Engineer: The target is a MarR-family DNA-binding transcriptional regulator from Propionispira. Its site is mostly helical, with both nonpolar and polar side chains.

Target sequence: MHQLYQTTRAISKNLNYLLGEYGIFSSEWTILKMIKEKGNMSQVALSSYLNIEPAAISKSLVKLEKKGFIERKVGTDKREKNIYLTAIALEQYPDLIQIVAKHREQTLAALSQSQQQELIALLKTMYANTLAK

Starting 70-residue minibinder: DDDDEDDEEDPKDWPLAMFNRAYRKYEKAIRKGDTKKVRIAEAAMLAFLAYELGDDDGLQMMAAPAKQLQ

Co-folded model of the target and the binder:
């Protein structure tokens, strides 16, 4: 587990550096990706889904809103605001995807595609085994 | 809008902070010989790595074990 810890931190820090050069935190990227793929979500839904403290989610949302990447609109429940990607965010999303994909490609460069797919499957198998009753 | 309320060194970027927290829980469980909590912490770490490598469900998969560490 110590090697997994060190390797994972190195991967994540390198990604954070590349996203930072684009002007975005990894937390902000995670939110943008989630809304893009799962659809519009409330702040409460985001906090619950990610198991992240509401204050931390709120700070990330404020930064994204100031950057013009998201907006908040009242949904069906007037006490609940849903979070929407702006046209600016949708236009820049392909660039962000490319940064993440290139970083992943570099991280996995010594591995064949078969080995990369096997690595993901092995990690998920180990995950399921550790949570088995 | 450089918000100074971001406070703690760990929480500047909460995805990696979540992973670091899982590892600290892993180390504590090892010291206590709590094999159940060791496995739960390992699952959280494995899920985060899977997310970093392209498994879109990895952060959600990490969140479930992290709740069980308490």
């Amino acid at each position: 587990m110590h090697q997994l810890y060190q390797t994972t931190r190195a991967i994540s820090k390198n990604l954070n550096y590349l996203l930072g050069e684009y002007g975005i935190f990894s937390s902000e990227w995670t939110i943008l990706k989630m809304i893009k793929e799962k659809g519009n979500m409330s702040q409460v839904a985001l906090s619950s889904y990610l198991n992240i403290e509401p204050a931390a989610i709120s700070k990330s949302l404020v930064k994204l809103e100031k950057k013009g990447f998201i907006e908040r609109k009242v949904g069906t429940d007037k006490r609940e605001k849903n979070i929407y990607l702006t046209a600016i965010a949708l236009e820049q999303y392909p660039d962000l995807i490319q940064i993440v994909a290139k970083h992943r490609e570099q991280t996995l460069a010594a591995l064949s595609q078969s080995q990369q797919q096997e690595l993901i499957a092995l990690l998920k198998t180990m995950y399921a085994n550790t949570l088995a009753k | 809008d450089d918000d100074d309320e971001d406070d703690e060194e760990d929480p500047k970027d909460w995805p990696l902070a979540m992973f670091n927290r899982a590892y600290r829980k892993y180390e504590k469980a090892i010291r206590k010989g709590d094999t159940k909590k060791v496995r739960i912490a390992e699952a959280a770490m494995l899920a985060f790595l899977a997310y970093e490598l392209g498994d879109d469900d990895g952060l959600q998969m990490m969140a479930a074990p992290a709740k069980q560490l308490q």

Analyst: The structures and all effects on binding are computed predictions, not measurements. I write target residues as Y5 or L4 and refer to the binder's by position. Each variant is made from, and compared with, the best design so far, the incumbent.

Engineer: What about A to G at position 47 and L to H at position 53?

Analyst: In the binder's second helix, the alanine touches Y127 and the leucine rests against L108, L119 and I120. The variant greatly underperforms in silico, with no reliable binding pose. Histidine probably suits that nonpolar patch poorly, and glycine may loosen the helix.

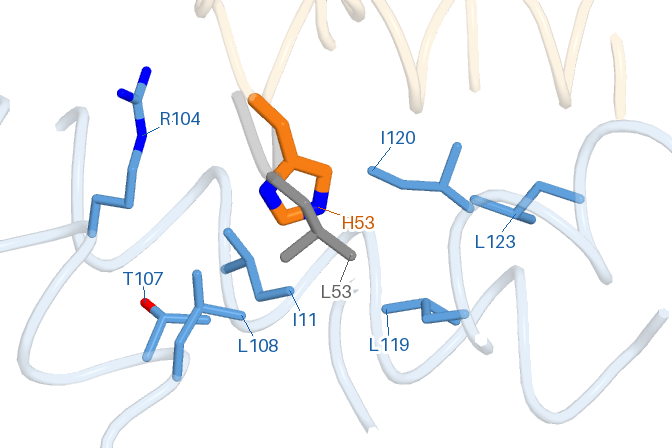
L to H at position 53 near L108, L119 and I120, with the old side chain gray, the new one orange and target residues blue. Only one of the repeated predictions is pictured each time, with dashes for its possible hydrogen bonds; the text counts only contacts that most of the models share.

Engineer: Y to K at position 23, R to Y at position 39, and M to Q at position 61?

Analyst: The tyrosine hydrogen-bonds to H2 and lies against Y5, the arginine touches T130, and the methionine meets Y127. These mutations are predicted to destabilize the complex severely. No dependable pose emerges, so contacts cannot show which is responsible.

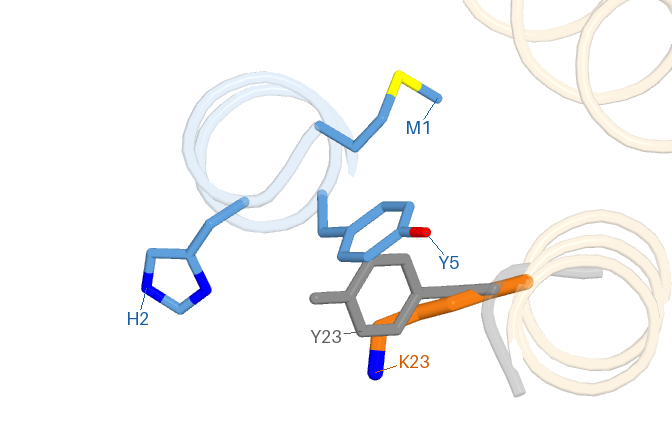
Y to K at position 23, beside M1, H2 and Y5.

Engineer: P to T at position 15, with A to W at position 43?

Analyst: The first-helix proline touches S27, while the alanine sits against Y127, T130 and L131. This pair underperforms badly in silico, leaving the binder's placement uncertain. Tryptophan may be too bulky for the alanine's space.

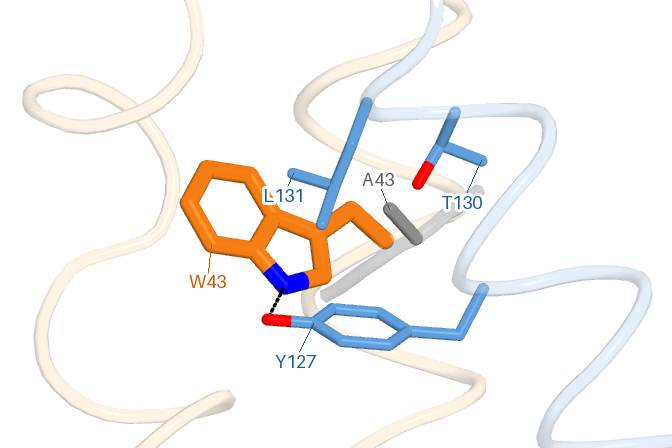
A to W at position 43, beside Y127, T130 and L131.

Engineer: P to Q at position 15, with E to M at position 42?

Analyst: The proline again starts against S27, and the second-helix glutamate against M1. The variant outperforms the start in silico and becomes the incumbent. Glutamine hydrogen-bonds to S26 and T30, with a backbone bond to S27, while methionine keeps the M1 contact. An amide plausibly suits that hydroxyl-rich patch, though methionine's nonpolar packing could also contribute.

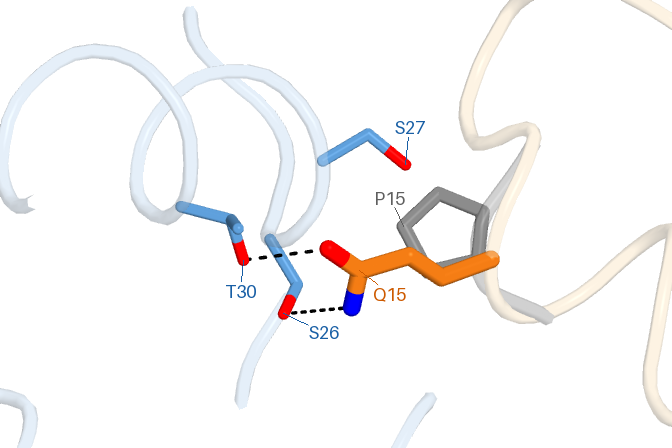
P to Q at position 15, with S26, S27 and T30.

Engineer: How do R to A at position 39 and L to Y at position 49 fare?

Analyst: The arginine touches T130, and the second-helix leucine nestles among L4, T8 and L123. The pair is predicted to destabilize the complex. Alanine still reaches T130, but tyrosine retains only L4 and L123, suggesting that its ring fits less well than leucine.

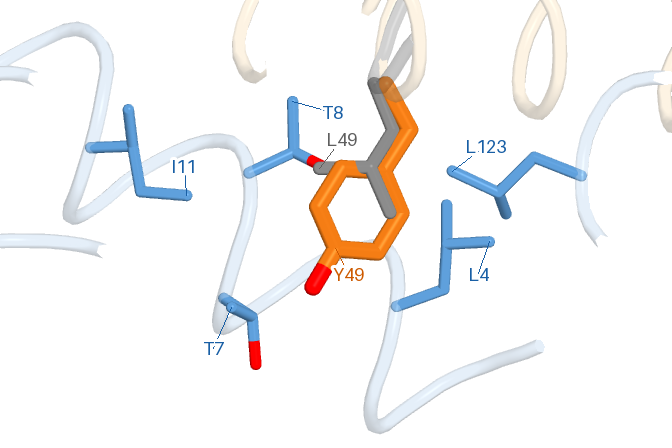
L to Y at position 49, among L4, T8 and L123.

Engineer: K to F at position 12, Y to W at position 23, and M to R at position 45?

Analyst: The loop lysine touches F25, the tyrosine H2 and Y5, and the methionine M1, L4 and Y5. In silico, this underperforms by a wide margin. The pose shifts, with phenylalanine on S27 and L50, tryptophan on M1, and arginine hydrogen-bonding to T8 and S12. Losing the original packing around Y5 may outweigh those gains.

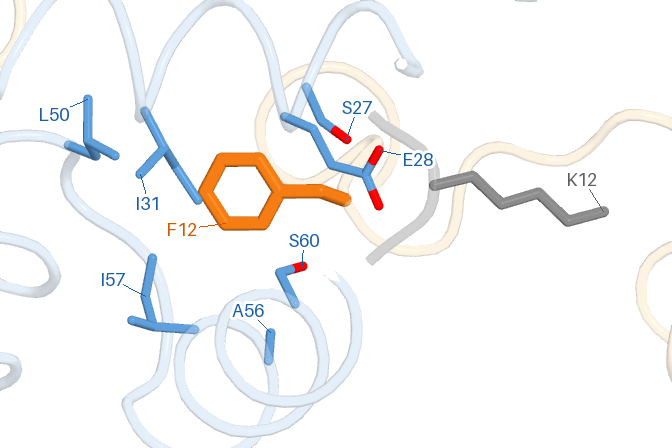
K to F at position 12 near S27 and L50, with the old binder overlaid on the variant's pose.

Engineer: Y to V at position 23, I to D at position 40, and L to A at position 49?

Analyst: The tyrosine meets H2 and Y5, the isoleucine has no steady target partner, and the leucine spans L4, T8 and L123. Strong destabilization is predicted. Valine keeps only Y5, alanine only L123, and aspartate gains no lasting contact. The smaller side chains probably leave gaps at the interface.

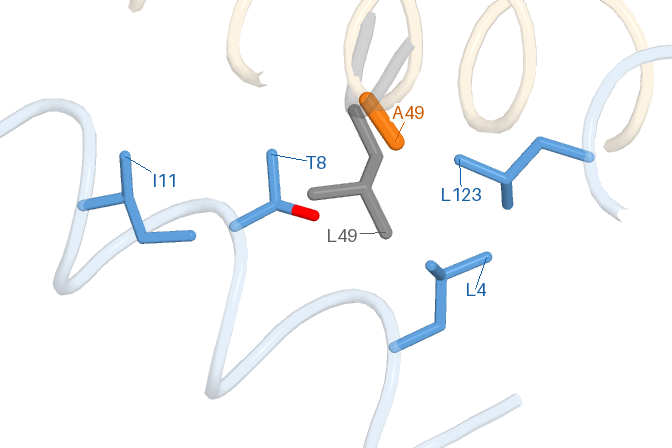
L to A at position 49, with L4, T8, I11 and L123.

Engineer: P to Q at position 11, F to T at position 19, and L to V at position 49?

Analyst: The loop proline lacks a steady contact, the phenylalanine covers L4, Y5, T8 and R9, and the leucine meets L4, T8 and L123. The variant heavily underperforms the incumbent in silico. Glutamine grazes K59 and valine keeps leucine's partners, but threonine reaches only T8. That makes the missing ring the likeliest cause.

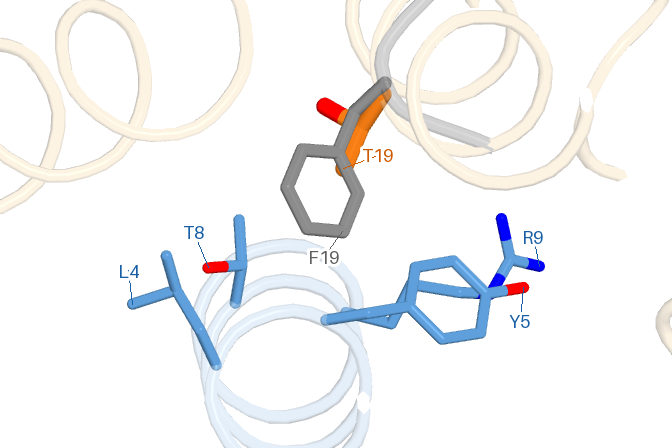
F to T at position 19, facing L4, Y5, T8 and R9.

Engineer: What happens with Y to Q at position 23 and Y to S at position 51?

Analyst: The first tyrosine engages H2 and Y5; the second hydrogen-bonds to T30 and has a backbone bond to R104. The complex is predicted to be much less stable. Glutamine keeps Y5 and trades H2 for R9, while serine only brushes R104. Packing on L4 also thins elsewhere, so these rings may help seat the binder.

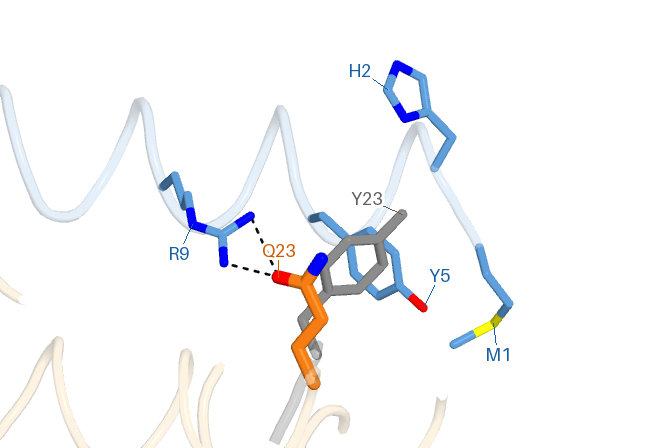
Y to Q at position 23, near H2, Y5 and R9.

Engineer: L to M at position 16, N to G at position 20, and D to T at position 56?

Analyst: The leucine lies along R9, S12 and K13, the asparagine skims Y5 and R9, and the third-helix aspartate forms a salt bridge with K33, close to the like-charged E37. This combination underperforms in silico. Methionine and glycine both lose R9, and threonine has no steady partner. The lost bridge or a more flexible first helix could explain it.

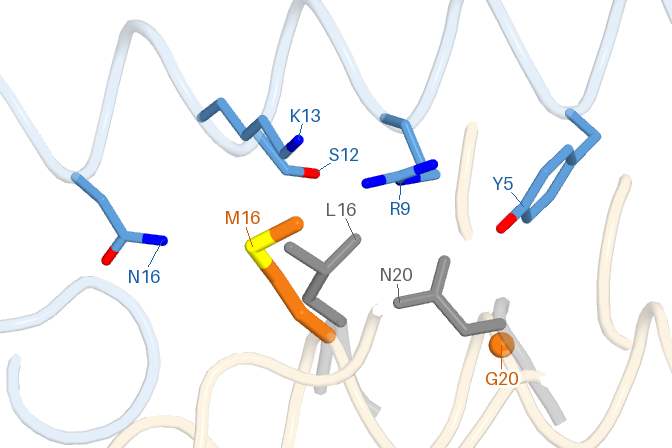
L to M at position 16 and N to G at position 20, along Y5, R9, S12 and K13.

Engineer: W to F at position 14, E to L at position 52, and P to N at position 65?

Analyst: The tryptophan contacts S27, L50, I52, A56 and I57 and hydrogen-bonds to S60. The glutamate touches S12, with a backbone bond to R104, and the proline grazes Y127 and L131. Together the mutations are predicted to stabilize the complex, making this the incumbent. Phenylalanine sits among S27, I31, L50, I52 and S60, leucine meets I11 and S12, and asparagine hydrogen-bonds to Y127. New nonpolar packing and that bond may offset the lost S60 bond, but no mutation can be credited alone.

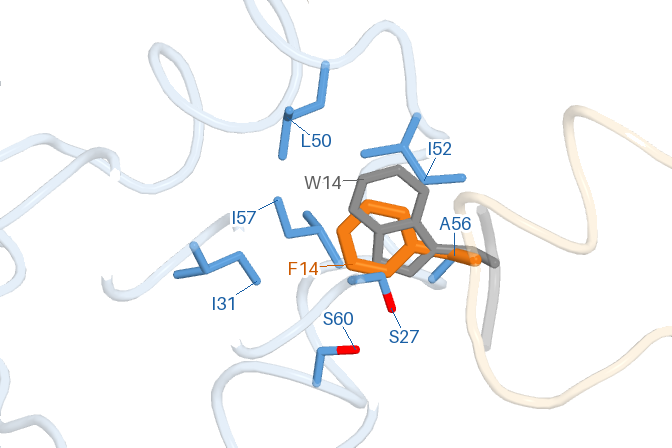
W to F at position 14, among S27, I31, L50, I52 and S60.

Engineer: N to E at position 20, with M to F at position 61?

Analyst: The asparagine lightly contacts Y5 and R9, and the methionine rests on Y127. Against the new incumbent, this underperforms in silico. Glutamate gains a salt bridge with R9 and phenylalanine keeps Y127, so their contacts don't explain the result. Packing lost elsewhere, on F25 and S12, might.

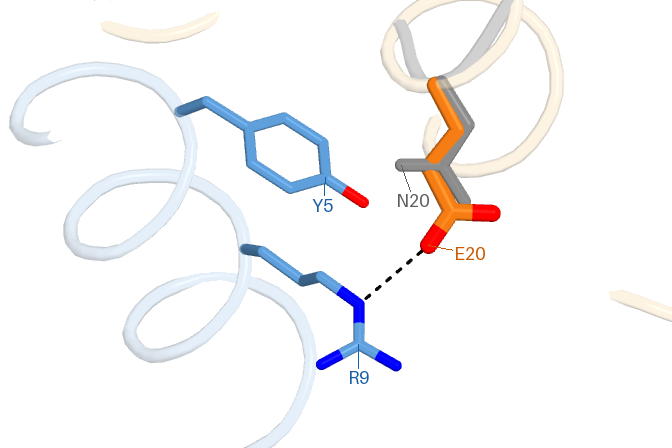
N to E at position 20, beside Y5 and R9.

Engineer: F to Y at position 19, D to Y at position 56, and L to Y at position 59?

Analyst: The phenylalanine covers L4, Y5, T8 and R9, the aspartate pairs with K33, and the leucine touches T30, M34 and L50. The prediction is a large destabilization. Position 19 now hydrogen-bonds to T8 and the L4 backbone, but positions 56 and 59 scarcely reach K33 and L50, respectively. The new bonds apparently cannot replace the lost packing and salt bridge.

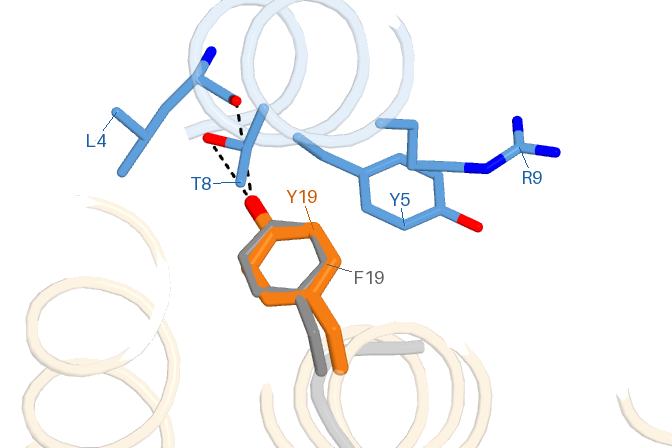
F to Y at position 19, against L4, Y5, T8 and R9.

Engineer: L to P at position 53, with K to E at position 67?

Analyst: The leucine contacts L108, L119 and I120, with a backbone bond to R104, and the lysine touches N51. This variant underperforms drastically in silico and yields no trustworthy pose. Proline lacks a backbone amide hydrogen and may distort the end of the second helix, though the charge reversal could matter too.

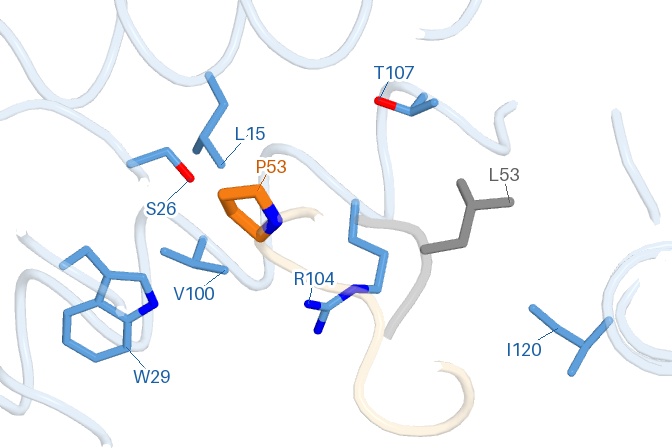
L to P at position 53 near R104, T107 and I120, with the variant overlaid on the earlier design's pose.

Engineer: How about L to V at position 46 and G to N at position 54?

Analyst: The leucine meets L4 and M126, and the loop glycine brushes R104. These mutations are predicted to destabilize the complex. Valine leaves L4 and touches L123, M126 and Y127, while asparagine reaches I120. The binder's D55 switches its salt bridge from K124 to R104. That rearrangement, or valine's weaker preference for helices, may be the cost.

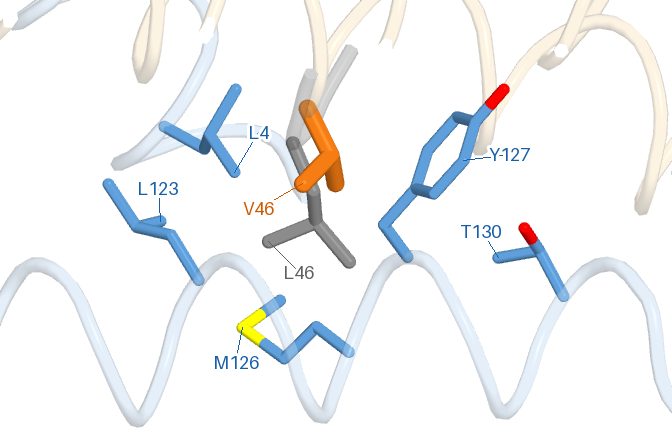
L to V at position 46, among L4, L123, M126 and Y127.

Engineer: Y to N at position 51, L to M at position 53, and M to Q at position 61?

Analyst: The tyrosine engages T30, the leucine R104, L108, L119 and I120, and the methionine Y127. In silico, the variant underperforms sharply. Asparagine touches T30 and bonds to the L50 backbone, the new methionine meets I11 and L108, and glutamine has no steady contact. Giving up packing on L119, I120 and Y127 is a plausible cause.

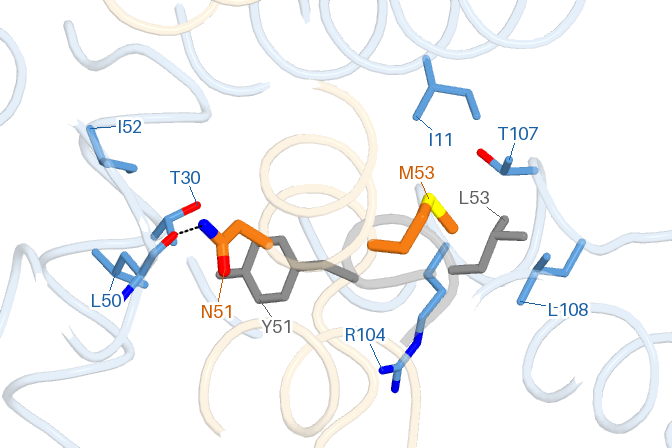
L to M at position 53 and Y to N at position 51, with I11, T30, L50 and L108.

Engineer: Which design is best overall?

Analyst: The incumbent with F at position 14, Q at 15, M at 42, L at 52 and N at 65. It far outperforms the start in silico, and its interface is confidently predicted.

Final sequence: DDDDEDDEEDPKDFQLAMFNRAYRKYEKAIRKGDTKKVRIAMAAMLAFLAYLLGDDDGLQMMAANAKQLQ

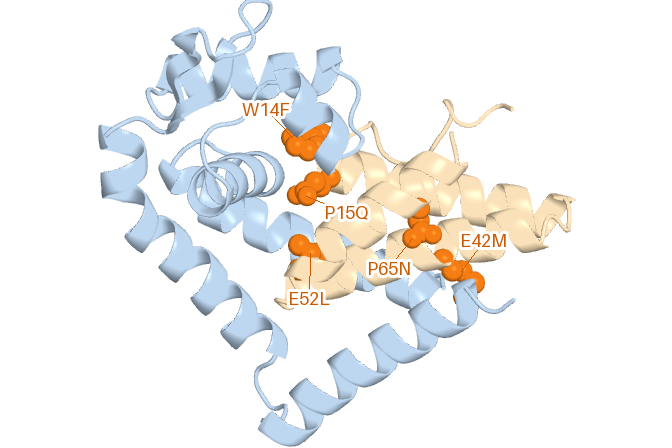
The whole final complex, with the target pale blue, the binder pale orange and side chains that differ from the start as orange spheres.

Engineer: What does this target want from a binder?

Analyst: Because the mutations come in groups, each preference is an inference. The predictions favor a nonpolar core: F at position 19, M at 45 and L at 46 and 49 around L4, plus L at 53 against L108, L119 and I120. F at position 14, L at 52 and 59, and M at 42 and 61 extend that packing.

Around the core, they favor hydrogen-bonding side chains: Q at position 15 and Y at 51 for T30, Y at 23 for H2, and N at 65 for Y127. Aspartates at positions 55 and 56 pair with K124 and K33.

They argue against shrinking the rings at positions 19, 23 and 51, resizing the leucine at 49, replacing the one at 53, crowding position 43, or introducing glycine or proline into the helices. An extra hydrogen bond or salt bridge is not expected to guarantee tighter binding when packing is lost along with it.